Biochemist: The target is thiamine phosphate synthase from an uncultured Oscillibacter species.

Target sequence: MKIEGVKLRLYAVTDRAWAADEDALMDQIAAAIDGGAGIVQLREKHLDHDAFLREARRFVALCREKGVISIINDAVDIAAAVGADGVHVGQSDLAAGRAREVLGPDKLIGVSAHSVEE

Starting minibinder: SEENEVLIFIVYPEPGMADSTEELRATFRQFLRLAEQVAQEVLEIVREARRRFPDSKANQISLSALPGGRVLLRIDVSRTESKFFVYDKDNNLL

Co-folded model of the target and the binder:
């Protein structure tokens, strides 16, 4: 009754503070998935591009193995390169239209609604 | 419509949330149980919010870890209005 015709998904947003290094971060992401997360957003603010790309590749592989949706925060080019299921962007980041152009029609694009009119 | 309704409960990281992989897994299991417990009420709130504010894009649902194993459920009804519910470590409404 409660869930009939409605799907429930937990959407986890990662934090660099979860782990000291890439290996530990992947362990924490796996733990969140094992606990019930069906969508995970990889969020990095301060990694250089090559380090984030390497981390994102591992992230997407883990999500694919576990059968969950992978979302990359802000870095549309990295999401495209690693084959993530989508991206999440804000108003101060690459615009949703630009993200669609880079990723094509089949990828997920999330936008912070709060930041659209500000 | 072809669209199925999907309730997405966003879990933002909170300080101390991931002290160990075991603790993180347990926290997410609690959140999933809570989401299942409240799904019907949340759906009703969101449907009413969409009637009251049909142009709003701010219908976000989130779960946050609070001290003592408590959980904050936040439902953004509009850009300026949110509902908050607090649950204890056993998912009882406080």
């Amino acid at each position: 009754m409660k869930i009939e015709g409605v799907k429930l998904r937990l959407y986890a947003v990662t934090d660099r503070a979860w782990a000291a290094d890439e290996d530990a971060l992947m362990d924490q992401i796996a733990a969140a998935i094992d606990g019930g997360a069906g969508i995970v957003q990889l969020r990095e603010k301060h990694l250089d591009h090559d380090a984030f790309l390497r981390e994102a590749r591992r992230f997407v592989a883990l999500c694919r193995e576990k059968g969950v949706i992978s979302i990359i925060n802000d870095a549309v080019d990295i999401a495209a390169a690693v084959g993530a299921d989508g991206v999440h962007v804000g108003q101060s980041d690459l615009a949703a239209g630009r993200a669609r152009e880079v990723l094509g029609p089949d990828k997920l694009i999330g936008v912070s609604a709060h930041s659209v009119e500000e | 419509s072809e669209e199925n309704e999907v309730l997405i409960f966003i879990v933002y990281p909170e300080p101390g949330m991931a002290d160990s992989t075991e603790e993180l897994r347990a926290t997410f299991r609690q959140f999933l149980r809570l989401a299942e417990q409240v799904a019907q009420e949340v759906l009703e709130i969101v449907r009413e919010a969409r009637r009251r504010f049909p142009d709003s894009k701010a219908n976000q649902i989130s779960l946050s870890a609070l001290p003592g194993g408590r959980v904050l459920l936040r439902i953004d009804v509009s850009r300026t209005e949110s509902k908050f519910f607090v649950y204890d470590k056993d998912n009882n409404l406080l």

Structural biologist: Every structure and binding effect we discuss is predicted by computation, not measured at the bench.

Biochemist: What does the first candidate, Asn59Val/Gln60Pro, do to the binder?

Structural biologist: Neither original residue has a steady target contact. The predicted effect is strongly negative, with no reliable placement on the target. Proline may disrupt the binder's second strand, though neither mutation is isolated.

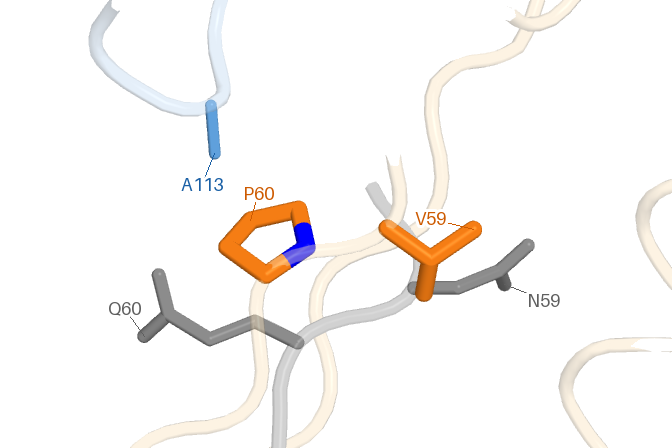
Asn59Val/Gln60Pro with target Ala113, showing old side chains in gray, new ones in orange and target residues in blue. Dashes in these pictures mark polar contacts in a single prediction; only those that persist from model to model count as bonds in the text.

Biochemist: And Glu36Arg?

Structural biologist: Glu36, in the binder's first helix, lies against target Leu8. This is strongly negative too, and the predicted complex becomes uncertain. That contact alone doesn't explain why reversing the charge costs so much.

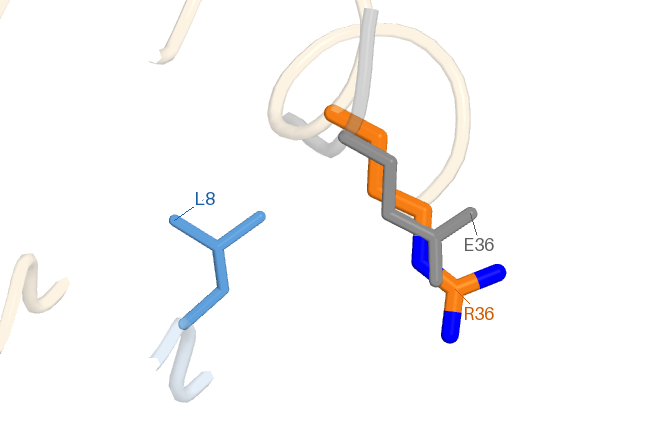
Glu36Arg with target Leu8.

Biochemist: What about Glu5Gln/Leu7Ala/Glu36Ala/Leu63Pro?

Structural biologist: In the binder's first strand, Glu5 and Leu7 make backbone hydrogen bonds to target Lys7. Leu7 also bonds to target Arg9 and touches its Val6 and Leu8. Binder Glu36 meets that same leucine, while Leu63 grazes target Leu10. The prediction is strongly negative, with no dependable binding mode. Lost hydrophobic packing or a proline in the second strand could be responsible.

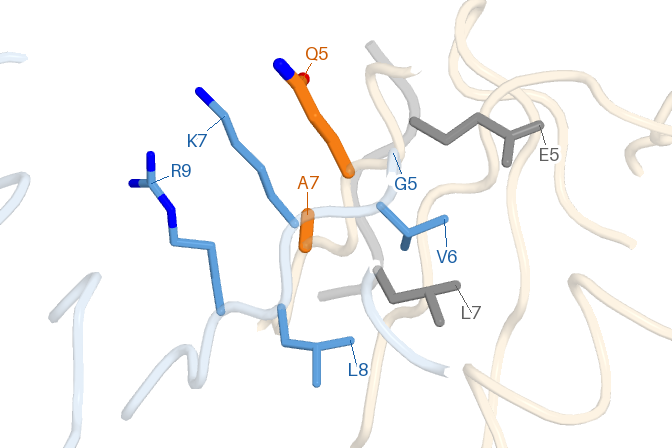
Leu7Ala and Glu5Gln laid onto the earlier design's pose, with target Val6, Lys7, Leu8 and Arg9.

Biochemist: How does Arg25Lys/Gln60Pro fare?

Structural biologist: Binder Arg25 rests on the target helix at Ala31 and Asp34, while Gln60 has no lasting contact. Again the predicted effect is strongly negative, and the binder's position is unclear. Gln60Pro is the likelier culprit, since proline lacks the backbone hydrogen that strands use for pairing.

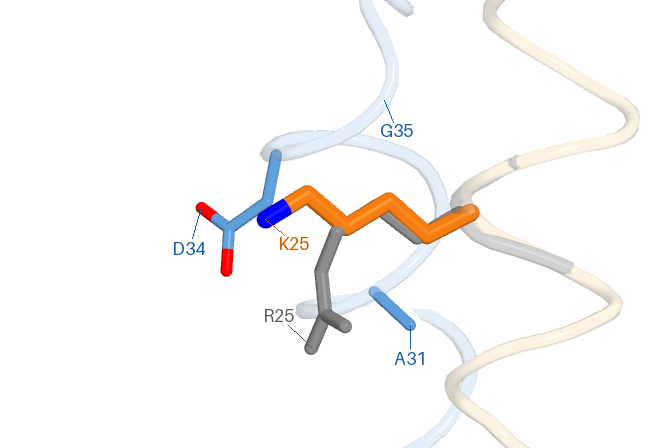
Arg25Lys with target Ala31, Asp34 and Gly35.

Biochemist: And Phe9Arg/Phe28Leu?

Structural biologist: Binder Phe9 pairs its backbone with target Arg9 and Tyr11. Phe28 reaches from the binder's helix to target Ala12, Ala32, Gly35 and Ala37. The predicted effect is negative, so the start remains the best design so far. No convincing complex emerges, perhaps because the replacements cannot fill the space the rings leave.

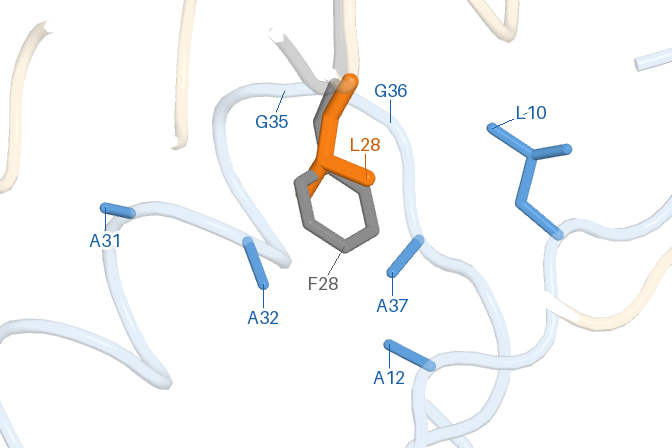
Phe28Leu with target Ala12, Ala32, Gly35 and Ala37.

Biochemist: What happens with Pro13Leu/Arg25Lys/Glu36Arg/Asn59Val?

Structural biologist: Pro13, just past the binder's first strand, touches target Val13, Asp15 and Trp18. Arg25 meets target Ala31 and Asp34, Glu36 meets target Leu8, and Asn59 has no steady partner. The predicted effect is positive, and all four mutations carry forward.

Leu13 makes a backbone hydrogen bond with target Val13 and contacts its Ala12, Val13, Thr14 and Trp18. Binder Pro15 and Met17 also reach that tryptophan, although contacts are lost at target Tyr11 and Gln28. The other mutated positions show no change in partners. Replacing proline plausibly extends the strand pairing, but that mutation isn't isolated, and the contacts don't reveal why Arg36 is now tolerated.

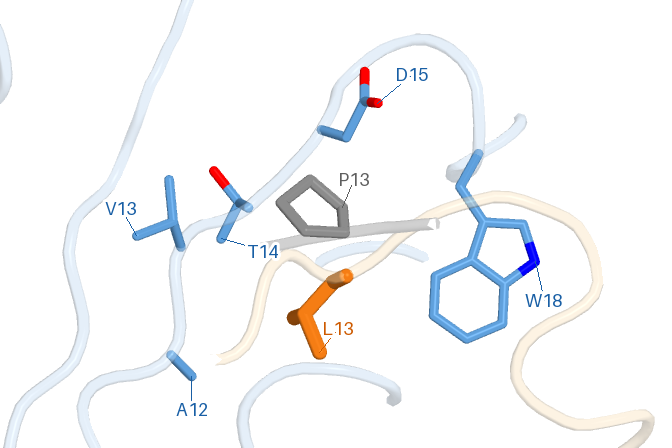
Pro13Leu with target Ala12, Val13, Thr14, Asp15 and Trp18.

Biochemist: From there, what about Leu7Ile/Leu13Val?

Structural biologist: Binder Leu7 lies against target Val6 and Leu8, and Leu13 has the contacts just described. The prediction comes out negative. Ile7 keeps its partners, but Val13 trades its packing and the bond to target Val13 for a hydrogen bond to target Trp18. Binder Pro15, Met17 and Ala18 lose that ring, suggesting that valine's branching near the backbone unsettles the loop.

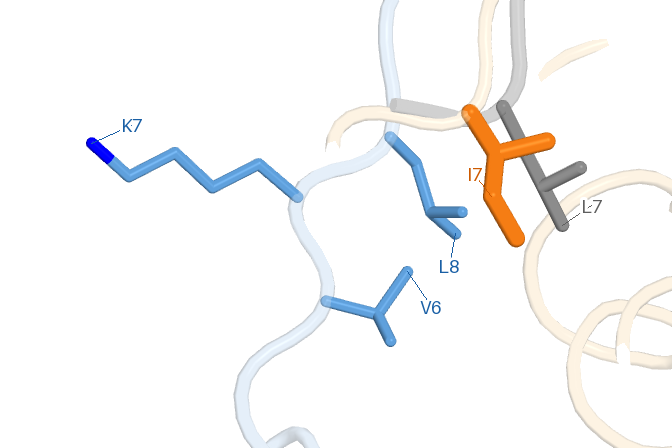
Leu7Ile with target Val6, Lys7 and Leu8.

Biochemist: And Ser56Tyr?

Structural biologist: Ser56 sits in a binder loop without consistent target contact. Its replacement has a negative predicted effect. Tyrosine finds no steady partner either, so the contacts offer no explanation.

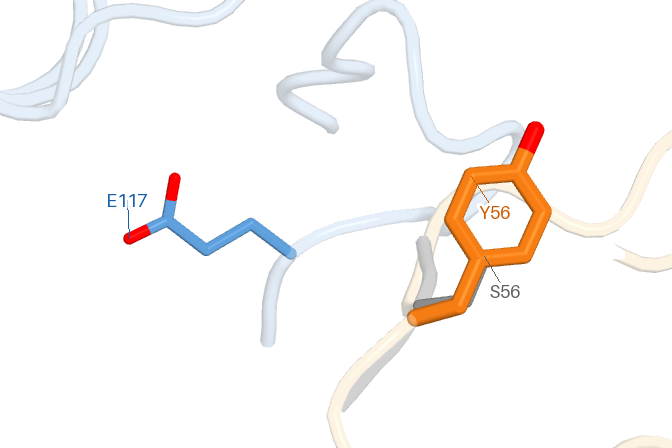
Ser56Tyr with target Glu117.

Biochemist: What does Val6Glu do?

Structural biologist: Val6, on the binder's first strand, leans against target Lys7 and Arg9. The predicted effect is strongly positive, making this the best design so far. Glu6 keeps both contacts and adds a salt bridge to that arginine. An acidic side chain probably complements this basic patch better than a hydrophobic one.

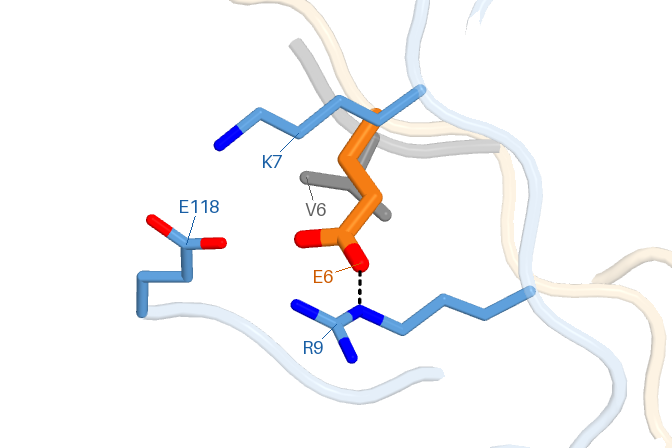
Val6Glu with target Lys7, Arg9 and Glu118.

Biochemist: How about Ile8Lys/Arg36Asn?

Structural biologist: Binder Ile8 contacts target Tyr11, and Arg36 contacts target Leu8. This pair is positive in the prediction, and both mutations are kept. Lys8 still lies against the tyrosine, presumably through its long carbon chain, while Asn36 only brushes target Met1 and Leu8.

Binder Phe9 and Ala35 take over from Leu7 against target Leu8, Pro15 reaches target Ala17, and binder Glu6 loses packing but retains its salt bridge. This rearrangement may help, though neither mutation can be credited alone.

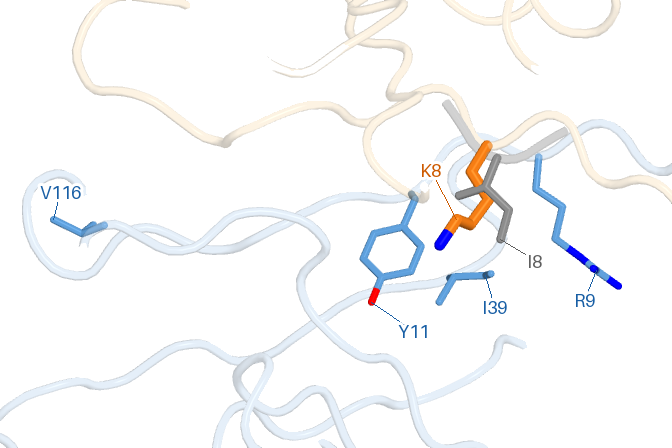
Ile8Lys with target Arg9, Tyr11, Ile39 and Val116.

Biochemist: And Tyr12Pro/Ala58Phe?

Structural biologist: Binder Tyr12 rests on target Val13, and Ala58, in a loop, skims target Ala113. The predicted effect is neutral, so neither mutation is adopted. Pro12 keeps only faint contact, while Phe58 settles against target Ala113 and His114. The loss and gain may cancel.

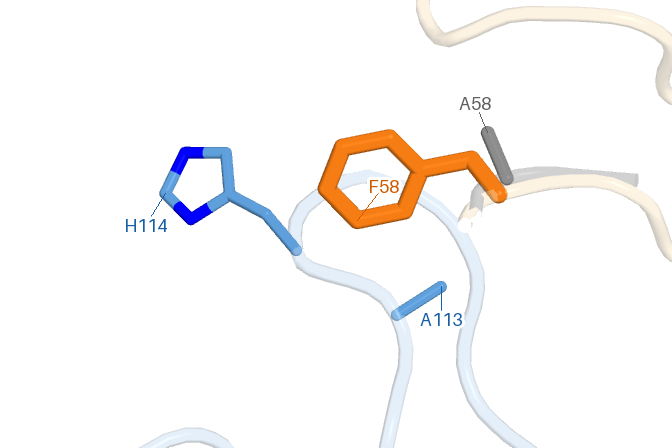
Ala58Phe with target Ala113 and His114.

Biochemist: What of Glu6Asn/Phe9Tyr/Ile10His/Phe31Tyr?

Structural biologist: Binder Glu6 bridges to target Arg9, Phe9 touches target Leu8 and Leu10, Ile10 grazes target Tyr11 and Val13, and Phe31 meets target Leu10. The prediction is essentially unchanged, and the candidate is set aside. Asn6 loses the salt bridge, but both tyrosines preserve the earlier contacts, His10 engages target Tyr11, and Lys8 reaches target Ile39. Added packing might offset the missing charge.

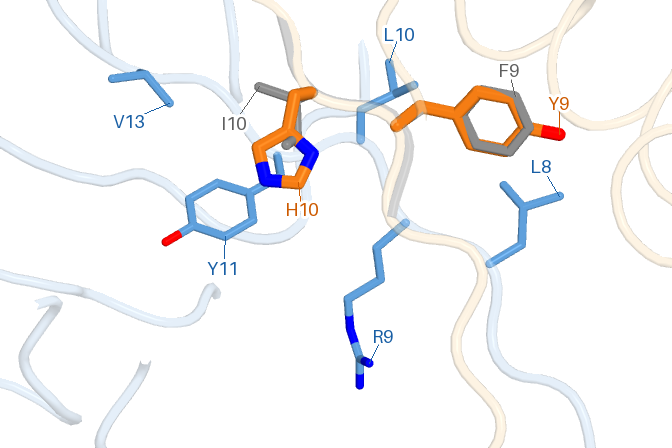
Phe9Tyr and Ile10His with target Leu8, Leu10, Tyr11 and Val13.

Biochemist: And Phe31Met by itself?

Structural biologist: Phe31, on the binder's helix, sits against target Leu10. With a neutral predicted effect, phenylalanine stays. Methionine hardly reaches the leucine, suggesting that close packing here is dispensable.

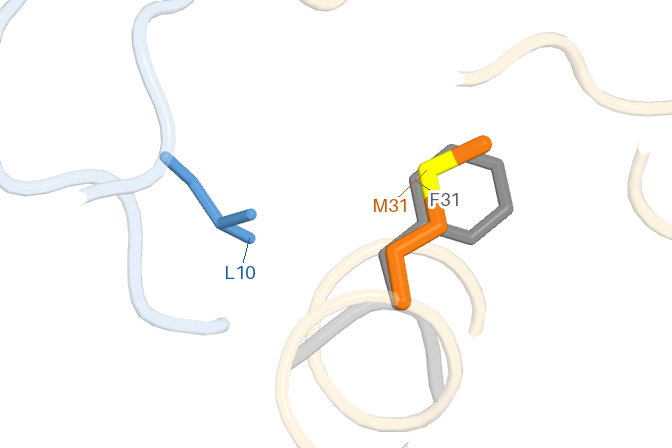
Phe31Met with target Leu10.

Biochemist: What happens with Val11Trp?

Structural biologist: Binder Val11 pairs its backbone with target Tyr11 and Val13. Here the predicted effect is strongly negative, and the binder cannot be placed reliably. Tryptophan is probably too bulky to fit while the strands stay paired.

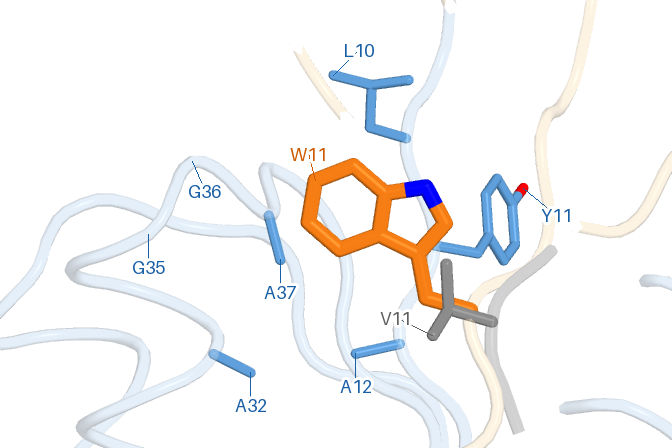
Val11Trp with target Leu10, Tyr11, Ala12 and Ala32.

Biochemist: How does Leu32Val compare?

Structural biologist: Leu32, on the binder's helix, contacts target Leu10. The prediction barely moves, so leucine remains. Valine keeps that contact and adds target Gly36, while packing around target Leu8 reshuffles. A smaller hydrophobic residue seems sufficient.

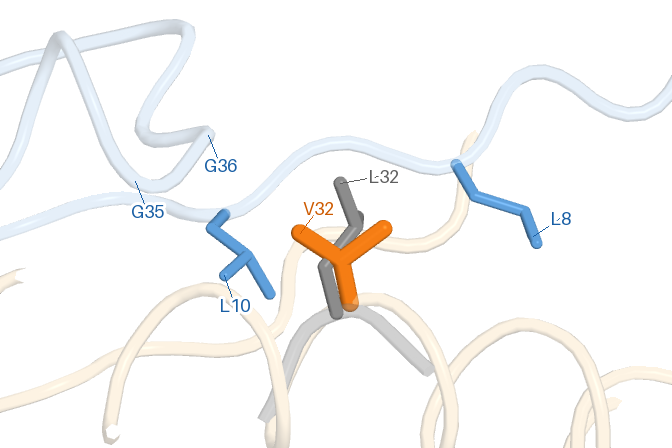
Leu32Val with target Leu8, Leu10, Gly35 and Gly36.

Biochemist: And Leu7Gly/Phe28Asp?

Structural biologist: Binder Leu7 pairs with the target strand and touches its Val6. Phe28 nestles among target Leu10, Ala12, Ala32, Gly35 and Ala37. The predicted effect is strongly negative, leaving no trustworthy complex. Glycine may loosen the strand, and aspartate would put a charge in a nonpolar hollow; either could be responsible.

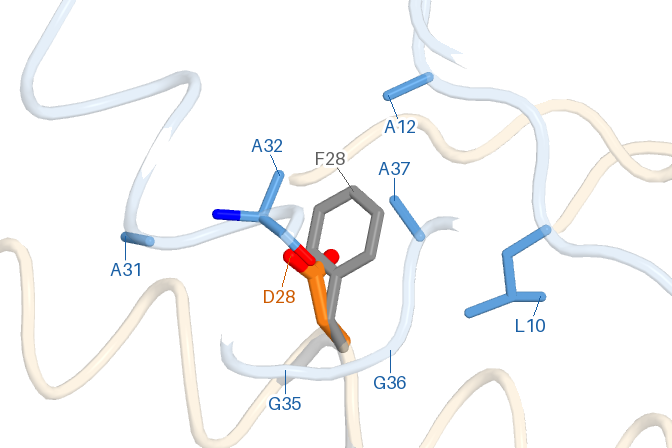
Phe28Asp laid onto the earlier design's pose, with target Leu10, Ala12, Ala32, Gly35 and Ala37.

Biochemist: What about Glu14Val?

Structural biologist: Glu14, in the binder's loop, lightly touches target Trp18. The mutation is neutral in the prediction and isn't kept. Valine only skims target Asp15 and Trp18, so this side chain probably contributes little.

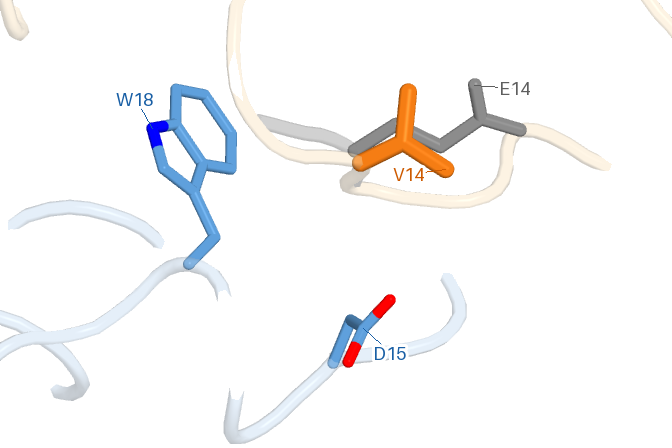
Glu14Val with target Asp15 and Trp18.

Biochemist: And Glu6Val/Leu13Pro/Lys25Arg/Asn36Glu?

Structural biologist: Binder Glu6 bridges to target Arg9, Leu13 bonds to target Val13, Lys25 meets target Ala31 and Asp34, and Asn36 brushes target Met1 and Leu8. Restoring these starting residues has a strongly negative predicted effect. Arg25 keeps its partners and Glu36 rests on target Leu8, but the salt bridge and position 13's backbone bond vanish, and binder Pro15 leaves target Ala17 and Trp18. Those losses plausibly explain the drop.

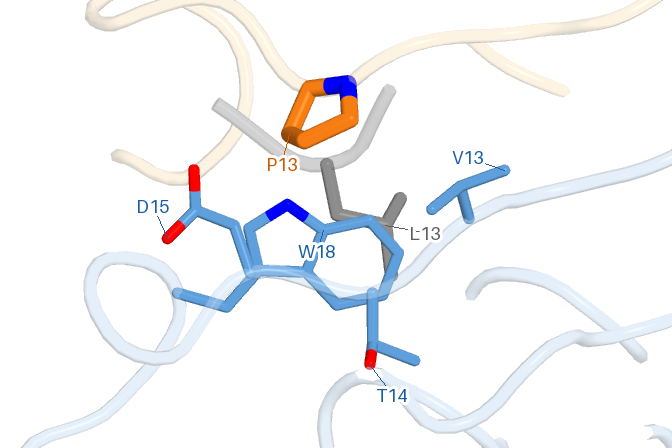
Leu13Pro with target Val13, Thr14, Asp15 and Trp18.

Biochemist: Which design is best overall?

Structural biologist: The one carrying Val6Glu/Ile8Lys/Pro13Leu/Arg25Lys/Glu36Asn/Asn59Val relative to the start. Their combined predicted effect is strongly positive, and the interface is modelled with confidence.

Final sequence: SEENEELKFIVYLEPGMADSTEELKATFRQFLRLANQVAQEVLEIVREARRRFPDSKAVQISLSALPGGRVLLRIDVSRTESKFFVYDKDNNLL

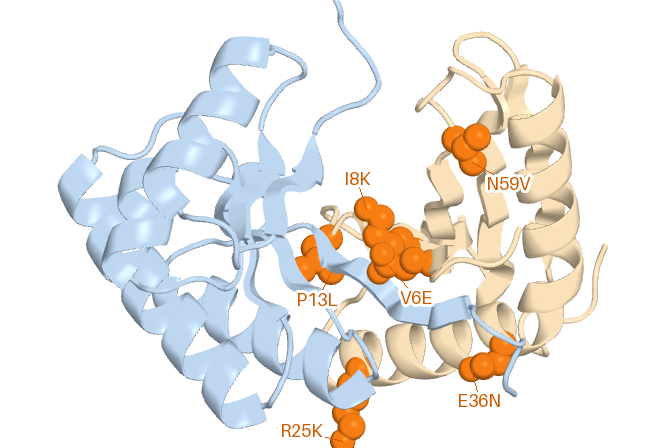
The final complex, with the target pale blue, the binder pale orange and side chains that differ from the start as orange spheres.

Biochemist: So what does this target want from a binder?

Structural biologist: The predictions favor a strand whose residues 5, 7, 9, 11 and 13 pair with the target backbone from Lys7 to Val13. Glutamate at binder position 6, facing target Arg9, is the clearest single gain. They also favor compact valine at 11 and, apparently, leucine at 13, with the following loop against target Trp18. On the binder's helix, they favor phenylalanine at 28 among the target's small nonpolar residues, and accept some variety in hydrophobic side chains at 31 and 32, near target Leu10.

They argue against tryptophan at binder position 11 and tyrosine at 56, and arginine at 36 is risky depending on context. Combined mutations also cast suspicion on proline in the second strand, proline or valine at 13, and shrinking Leu7 or Phe28.